Biochemist: The target is DNA damage-binding protein CMR1 from Suillineae, possibly just one domain of it: MKTSSDVFAVTQDNNIIYTGSRAGIVQRFDSRITSTKGDRIFNDPRTTQNNSVTNLKIFYDWQLLTSNIDGSLAMFDLRFPSNRTPIMSFTGNINTYITKTPIAVDPHEQFLFAAGQDRRIRLWSLRTGGPPLLSPASVFQKPFEDPVRALQVVEEQEGVLGLWATSGAALHKYNLGQTMEEEFEGMER

The starting design is an 89-residue minibinder: KTIYFFRLPVNAFKAAGNLSLLKRKLRRMVKATRLLLAGESFDFDDEGDVDDISDDDIDDFLSSLGISDFDDFVANFDDLEIVVVVDDN

Predicted complex (target, then binder):
């Protein structure tokens, strides 16, 4: 299997391999066949030359999260590989061509975490996309002392989740608490 | 530290024309945030009394999120998702 450009990101769903290149091209390959040519998919017009794909992650068998070196974060529908428009975009991430900015997603696929070039962690809802979640307390508004090089959500016990972040020699842990959803369920009389 | 997530489906309340119930749910969010930041517990499954949360408290909370007031909130938001990070020492 061969690609037309340097591969910076790879992910796999069963027999289908997805690659993201330095040039910003996303391709898919069927590992069951010996073709050396993958299909270029999405052709996202927001991608300029050298807007490298730095991360790829598959959700729910049909969604592909893409991360580009310019800080762009977007979700595409793998069932429509010719569609140039993402189904969801996540705005406000800050990266001006740093090749390894970490992202993480919780195991329930509800929240996207990313560390920006500004040494801050931001969170997005995978349900709604758009700008980062708002916070009445500015804890994540303060930058870390050093660049954040790794983010990971870990299930430490069944149902007990933690977000781990590294900044320089420091290791930071945040417990992921309960999600509290209000619902409009009743037409109260 | 512990990260808590809140979601309020504003569009459902607006479509039903029930802004008073929307405001009550927002009072719950204000109270929950206040208690959690103070190091106290909040039982989200309990519909507890929120009559102690005033309209000014709502506007102050919304201002802390960058939203001018309740009217601006209703006019411009279809959904509210927030994150609260607290010390759990």
């Amino acid at each position: 299997m061969k690609t037309s450009s340097d591969v910076f990101a790879v992910t796999q769903d069963n027999n289908i391999i997805y690659t993201g290149s330095r040039a910003g091209i996303v391709q898919r390959f069927d590992s069951r066949i010996t073709s050396t040519k993958g299909d270029r998919i999405f052709n996202d017009p927001r991608t300029t030359q050298n807007n490298s794909v730095t991360n790829l992650k598959i959700f729910y068998d049909w969604q592909l999260l893409t991360s580009n070196i310019d800080g762009s974060l977007a979700m595409f529908d793998l069932r429509f590989p010719s569609n140039r428009t993402p189904i969801m975009s996540f705005t406000g991430n800050i990266n001006t061509y740093i090749t390894k900015t970490p992202i993480a997603v919780d195991p329930h696929e509800q929240f996207l975490f990313a560390a920006g070039q500004d040494r801050r962690i931001r969170l997005w809802s995978l349900r709604t996309g758009g700008p980062p979640l708002l916070s009445p307390a500015s804890v994540f508004q303060k930058p870390f002392e050093d660049p954040v090089r790794a983010l990971q959500v870990v299930e430490e016990q069944e149902g007990v989740l933690g977000l781990w972040a590294t900044s320089g020699a420091a290791l930071h842990k945040y417990n992921l608490g309960q999600t509290m959803e209000e619902e409009f369920e009743g037409m109260e009389r | 530290k512990t990260i808590y997530f809140f979601r309020l489906p504003v569009n459902a309340f607006k479509a039903a024309g029930n802004l008073s119930l929307l405001k009550r749910k927002l009072r719950r969010m204000v109270k929950a945030t206040r208690l959690l930041l103070a190091g106290e517990s909040f039982d989200f499954d309990d519909e507890g009394d929120v009559d102690d949360i005033s309209d000014d408290d709502i506007d102050d909370f919304l201002s802390s999120l960058g939203i001018s007031d309740f009217d601006d909130f209703v006019a411009n938001f279809d959904d509210l998702e927030i994150v609260v990070v607290v010390d759990d020492n």

What does the site look like?

Structural biologist: Binder strand 1 pairs with the target backbone from Asn175 to Glu182, and strand 2 runs along target Leu133 to Pro136. The strands cover a hydrophobic target patch including Phe111, Leu123 and Phe140, while binder helices meet target Glu182 and Phe184. Every residue we number above 100 is the target's; the rest are the binder's. All structures and outcomes here are computed predictions, so experiments might disagree.

Biochemist: The first design combines R7K, L65Q, E81V and V84L. Arg7 lies against Glu181, Leu65 covers Leu134 to Pro136, Glu81 hydrogen-bonds to Ser125 and Thr128, and Val84 touches Pro136. Does binding weaken?

Structural biologist: Yes, it is predicted to be far weaker, with no reliable pose. Making Leu65 polar may spoil a hydrophobic contact, but no mutation is isolated. The start remains the running best.

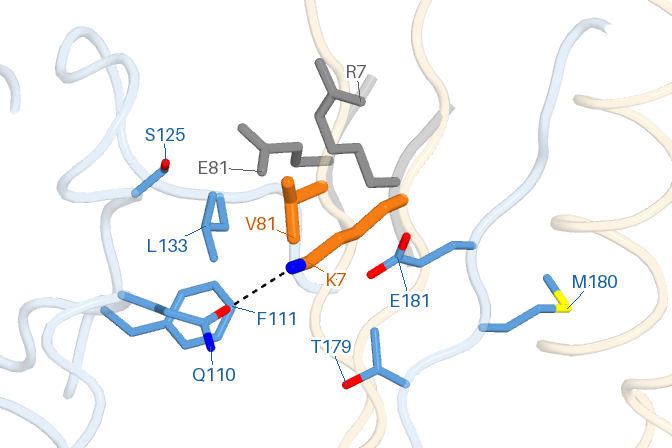
R7K and E81V near Ser125, Leu133 and Glu181, with old side chains gray, new ones orange and target residues blue. Only one of the repeated predictions is pictured each time, with dashes for its possible hydrogen bonds; the text counts only contacts that most of the models share.

Biochemist: Take F6K, D45N and F61Q. Phe6 rests on Met180 and Phe61 on Pro136, while Asp45 has no steady contact. Is binding less or more avid?

Structural biologist: Far less avid in the prediction, which cannot place the binder confidently. Trading two aromatic rings for polar groups probably costs packing, perhaps within the binder too.

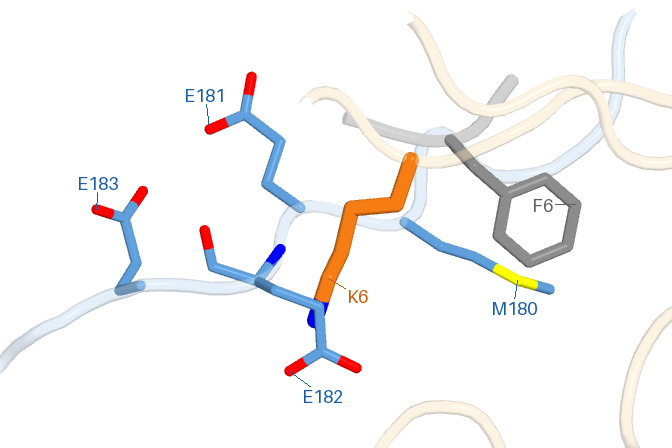
F6K laid onto the earlier design's pose, near Met180 and Glu182.

Biochemist: Val83 touches Leu133, and its backbone hydrogen-bonds to Leu134 and Ser135. Claim: V83A binds about as well as the running best. True or false?

Structural biologist: False; it is predicted to bind better and becomes the running best. Ala83 keeps those contacts and adds Leu123, while Phe5 loses Leu133. The strand may settle differently against the patch.

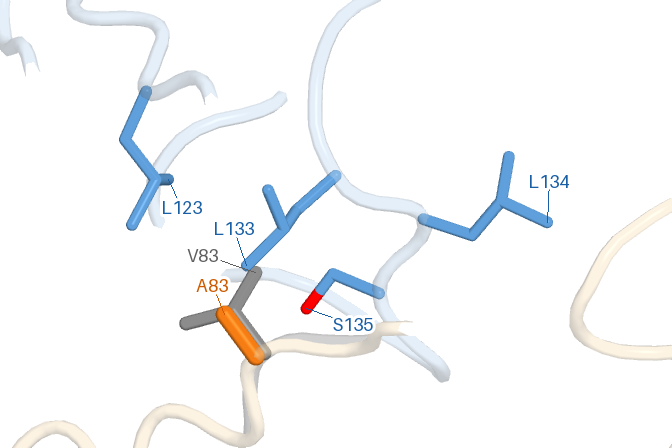
V83A beside Leu123, Leu133, Leu134 and Ser135.

Biochemist: Next come K1P, M29F and D87E. Lys1 touches Tyr174 and pairs with the Asn175 backbone; the other two lack steady contacts. Is this a weaker binder?

Structural biologist: Stronger, in fact, as modelled, so all three carry forward. Pro1 keeps the lysine's contacts, Phe29 reaches Met180 and Glu182, and Glu87 grazes Val139. The ring's added packing could explain the gain, though contacts also shift elsewhere.

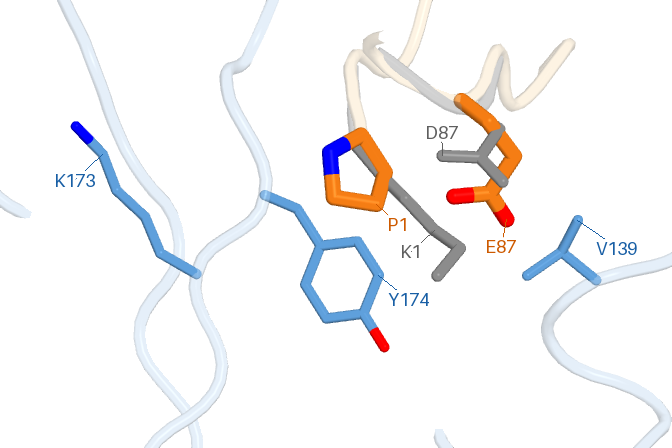
K1P and D87E with Val139, Lys173 and Tyr174.

Biochemist: Consider R7E, F44T, L65Y and E87I. Arg7 touches Arg127, Thr179 and Glu181, Phe44 covers Gln178 to Met180, Leu65 covers Leu134 to Pro136, and Glu87 grazes Val139. Less or more avid?

Structural biologist: Much less avid by prediction, without a dependable pose. Glutamate might suit Arg127, but it could repel Glu181, and removing the Phe44 ring may also cost packing.

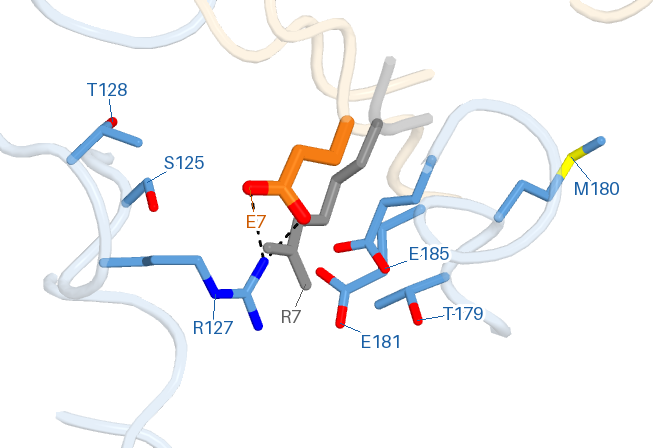
R7E among Arg127, Thr128, Thr179 and Glu181.

Biochemist: Ile3 nestles against Phe140, Tyr174 and Leu176, Leu80 brushes Leu134, and Glu81 bonds to Ser125, Thr128 and Arg127. Claim: I3A, L80V and E81N together leave binding about equal.

Structural biologist: False; computed binding is far worse, and the placement is uncertain. Alanine probably leaves the hydrophobic space around Ile3 underfilled, although the other mutations may contribute.

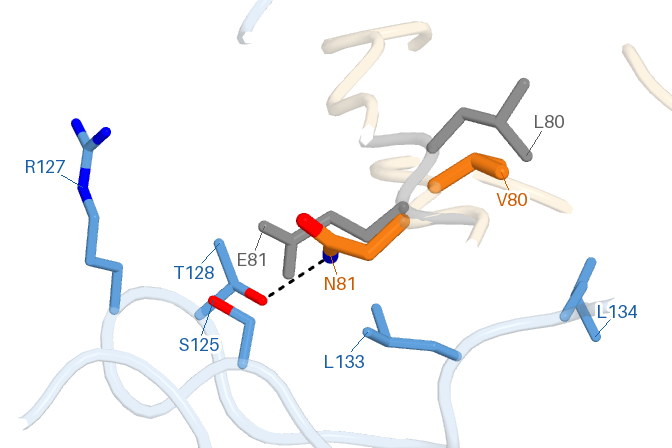
E81N and L80V near Ser125, Arg127, Thr128 and Leu134.

Biochemist: Asn18, in a loop, only skims Phe184. Does N18D weaken binding?

Structural biologist: Not weaker, just about equivalent in the prediction, so the running best stands. Asp18 skims Phe184 too, and Phe61 loses Pro136. Such a marginal position seems to tolerate the charge.

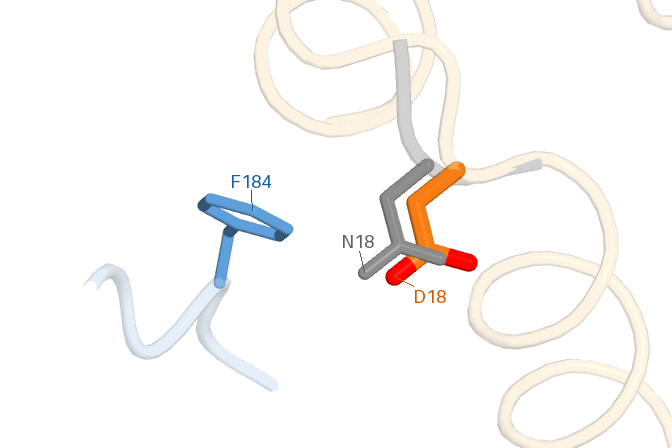
N18D beside Phe184.

Biochemist: What about I3Q, K25A and D79E? Ile3 sits against Phe140, Tyr174 and Leu176, Lys25 forms a salt bridge with Glu182, and Asp79 just reaches Thr128. Less or more avid?

Structural biologist: Far less avid, as computed, and no convincing complex emerges. A polar amide in the hydrophobic patch and a deleted salt bridge are both plausible causes.

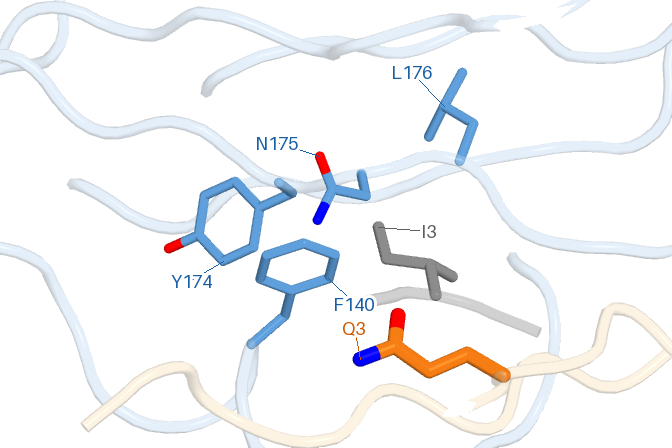
I3Q laid onto the earlier design's pose, near Phe140, Tyr174 and Leu176.

Biochemist: Thr2 hydrogen-bonds to Asn175, Leu21 leans on Phe184, and Ile67 and Leu80 brush Leu134. Claim: a design with T2Q, L21Y, I67Y and L80V matches the running best.

Structural biologist: False; it is predicted to bind far worse. Gln2 touches Asn175 without the hydrogen bond, Tyr21 meets Met187 instead of Phe184, and Tyr67 and Val80 still only brush Leu134. Weaker packing around Phe184 may be part of the cost.

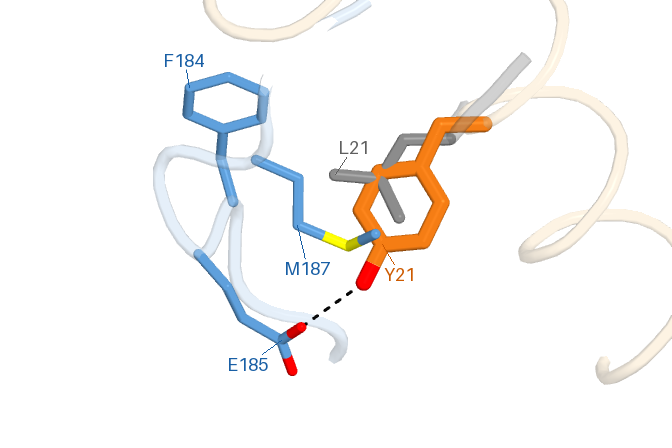
L21Y with Phe184, Glu185 and Met187.

Biochemist: Now T2N, F29W and E81Y. Thr2 bonds to Asn175, Phe29 covers Met180 and Glu182, and Glu81 bonds to Ser125, Thr128 and Arg127. Is binding weaker?

Structural biologist: It is predicted to be about equivalent, and the mutations are not kept. Asn2 hydrogen-bonds to Asn175 and Trp29 to Glu182. Tyr81 gives up the side-chain bonds but lies against Phe111, Ser125 and Leu133, so packing may substitute for polar contacts.

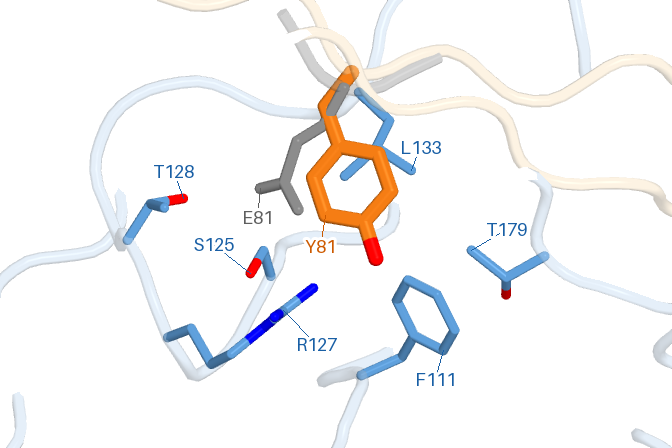
E81Y among Phe111, Ser125, Arg127 and Leu133.

Biochemist: Take F5L, R7Y and N18K. Phe5 contacts Phe111, Leu123, Leu176 and Thr179; Arg7 touches Arg127, Thr179 and Glu181; Asn18 skims Phe184. Less or more avid?

Structural biologist: Less avid, the model predicts. Of those four partners, Leu5 retains only Phe111. Tyr7 still touches Arg127 and Glu181, and Lys18 rests on Phe184, but Glu81 loses its salt bridge. Leucine may be too small to span the patch.

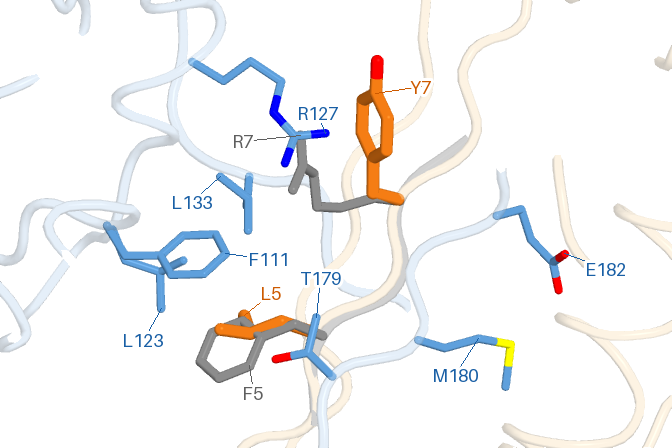
R7Y and F5L near Phe111, Leu123 and Arg127.

Biochemist: Phe5 spans that patch, Arg28 forms a salt bridge with Glu182, Phe42 touches Met180, and Ala83 meets Leu123 and Leu133. Claim: F5W, R28S, F42Y and A83Y leave binding about equal.

Structural biologist: True, as predicted, so the running best stays. Trp5 adds Phe113, Tyr42 keeps Met180, and Tyr83 reaches Phe140 and hydrogen-bonds to Ser138. These gains may offset the salt bridge lost with Ser28. Position 83 evidently need not be small.

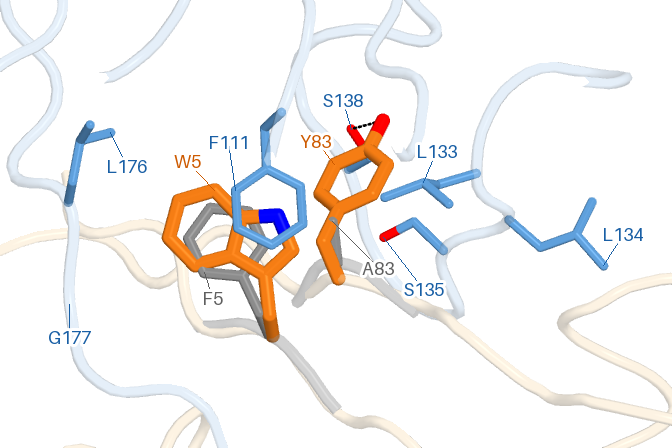
F5W and A83Y with Phe111, Leu133, Ser138 and Leu176.

Biochemist: Next are A12P, N18D, K31R and D79V. Ala12 and Asn18 graze Phe184, Lys31 has no steady contact, and Asp79 grazes Thr128. Do they weaken binding?

Structural biologist: No, predicted binding is stronger, and this becomes the running best. Pro12 settles against Phe184, Asp18 and Arg31 make no steady contact, and Val79 still grazes Thr128. Elsewhere, Tyr4 gains Gln178 and Met180, and Arg7 hydrogen-bonds to Thr128. Proline's ring suits an aromatic partner and may help, but its effect is not isolated.

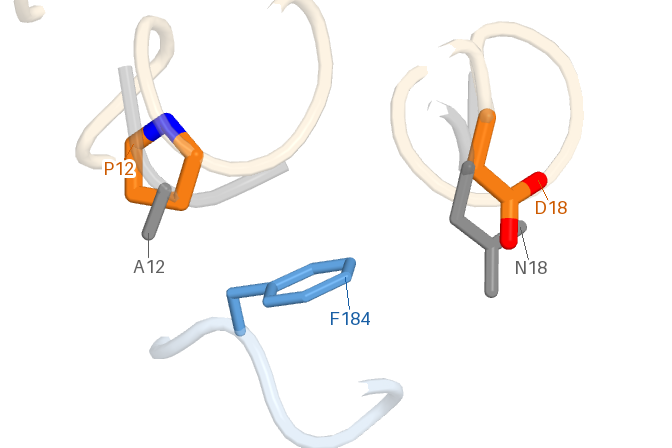
A12P and N18D around Phe184.

Biochemist: Consider F5E, L36M, F77Y and I82S. Phe5 sits against Phe111 and Leu123, Leu36 touches Met180, Phe77 touches Leu134, and Ile82 lightly meets Leu133, Leu134 and Pro136. Less or more avid?

Structural biologist: Far less avid in the model, with no trustworthy pose. Burying a carboxylate among hydrophobic residues is costly, which makes F5E the leading suspect.

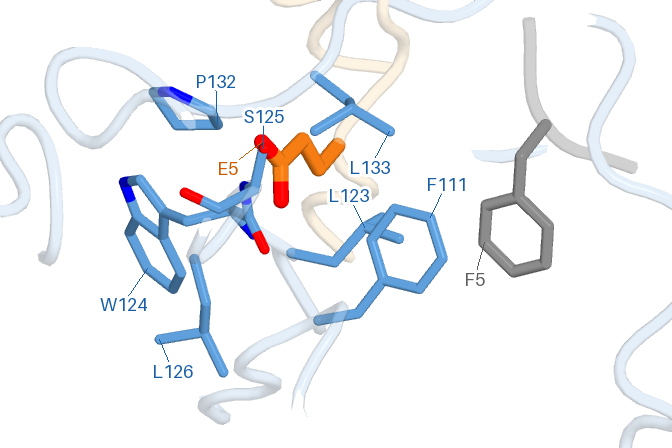
F5E laid onto the earlier design's pose, near Phe111, Leu123 and Leu133.

Biochemist: Pro12 rests on Phe184, Asp18 has no steady partner, Phe29 touches Glu182, and Val79 grazes Thr128. Claim: P12A, D18N, F29H and V79L make little difference.

Structural biologist: False; the design is expected to bind worse. Ala12 and His29 keep those partners, Asn18 stays free, and Leu79 meets Thr128 more fully. Arg7 loses its Thr128 bond and Leu36 loses Met180, which may matter, since the mutated residues' own contacts explain little.

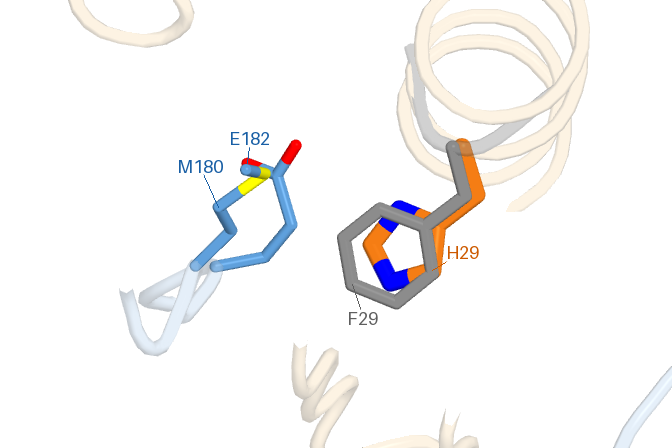
F29H beside Met180 and Glu182.

Biochemist: Now L8N, P12K, F13L and S64F. Leu8 touches Glu182, Pro12 and Phe13 contact Phe184, and Ser64 skims Ser135 and Pro136. Is this weaker?

Structural biologist: Yes, far weaker by prediction, and the binder has no well-defined placement. Changing two partners of Phe184 may disrupt that hydrophobic cluster, though the other mutations could hurt too.

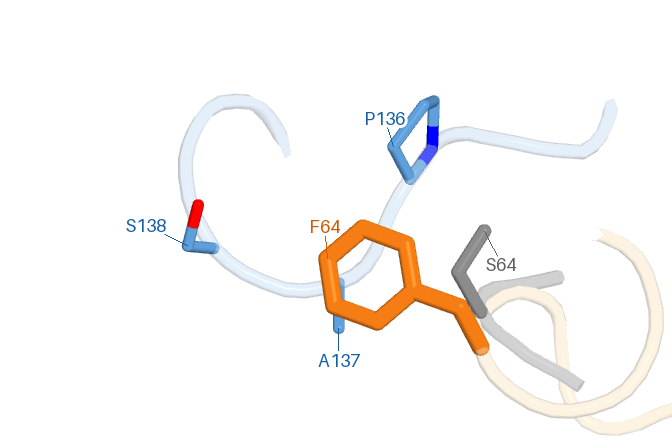
S64F laid onto the earlier design's pose, near Pro136, Ala137 and Ser138.

Biochemist: Take P9I, R28L, F29Y and V85A. Pro9 grazes Glu182 and Glu183, Arg28 forms its salt bridge with Glu182, Phe29 touches that glutamate, and Val85 meets Val139. Less or more avid?

Structural biologist: Much less avid, as computed. Ile9 gains a backbone hydrogen bond with Glu182, Tyr29 bonds to the Met180 backbone, and Ala85 keeps Val139. However, Leu28 cannot form the salt bridge, Tyr4 loses Gln178 and Met180, and Arg7 loses its Thr128 bond. Those losses may outweigh the new bonds.

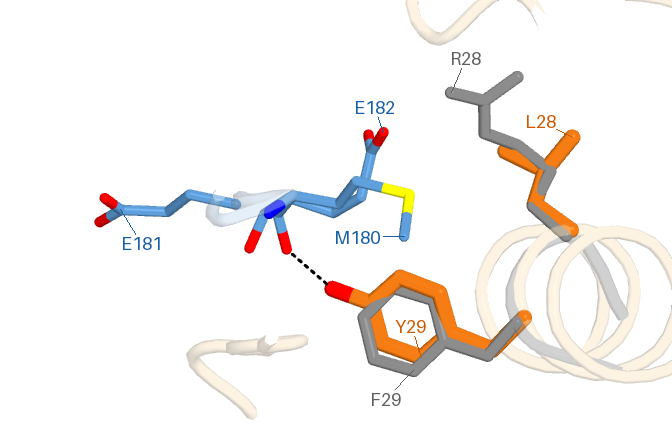
F29Y and R28L with Met180, Glu181 and Glu182.

Biochemist: Tyr4 lies on Gly177, Gln178 and Met180, Phe5 fills the hydrophobic patch, Phe6 touches Met180, and Glu87 grazes Val139. Claim: Y4V, F5H, F6M and E87W leave binding about equal.

Structural biologist: False; predicted binding is far worse, with no credible pose. Replacing three consecutive large aromatics with smaller or more polar residues probably undermines the packing of strand 1.

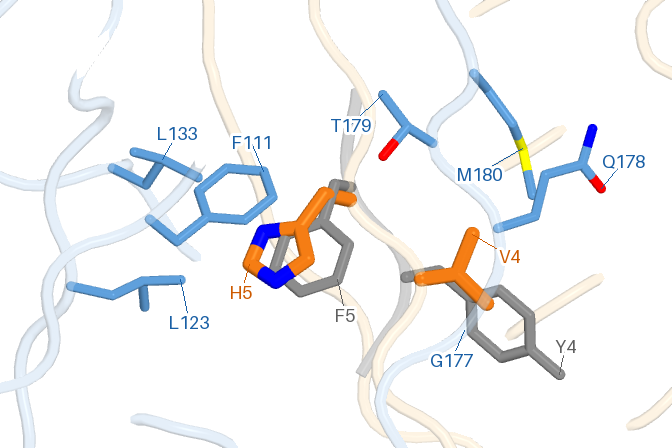
F5H and Y4V laid onto the earlier design's pose, near Phe111, Leu123 and Met180.

Biochemist: Which design is best overall?

Structural biologist: The one carrying K1P, A12P, N18D, M29F, K31R, D79V, V83A and D87E. It is predicted to bind far better than the start, with a confidently modelled interface: PTIYFFRLPVNPFKAAGDLSLLKRKLRRFVRATRLLLAGESFDFDDEGDVDDISDDDIDDFLSSLGISDFDDFVANFDVLEIAVVVEDN

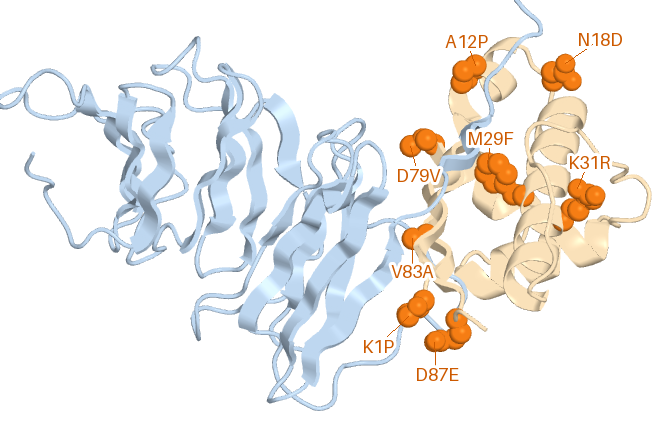
The whole final complex, with the target pale blue, the binder pale orange and side chains that differ from the start as orange spheres.

Biochemist: So what does this target want from a binder?

Structural biologist: The predictions favor two strands that hydrogen-bond to the target backbone and cover its hydrophobic patch, with isoleucine at binder position 3 and a large nonpolar aromatic at 5. Alanine over valine at 83 is the only isolated gain, although tyrosine is tolerated there in combination. Position 81 can offer glutamate's hydrogen bonds or, apparently, tyrosine's packing.

Around the strands, they favor Pro12, Phe13 and Leu21 against target Phe184, Tyr4, Phe6 and Phe44 against Met180, Leu65 over Leu134 to Pro136, and positive Lys25 and Arg28, with Phe29, beside Glu182. Most of this is inferred from grouped mutations. The designs to avoid shrink positions 3 or 5, put polar groups into the hydrophobic contacts, or give up a Glu182 salt bridge without adding packing elsewhere.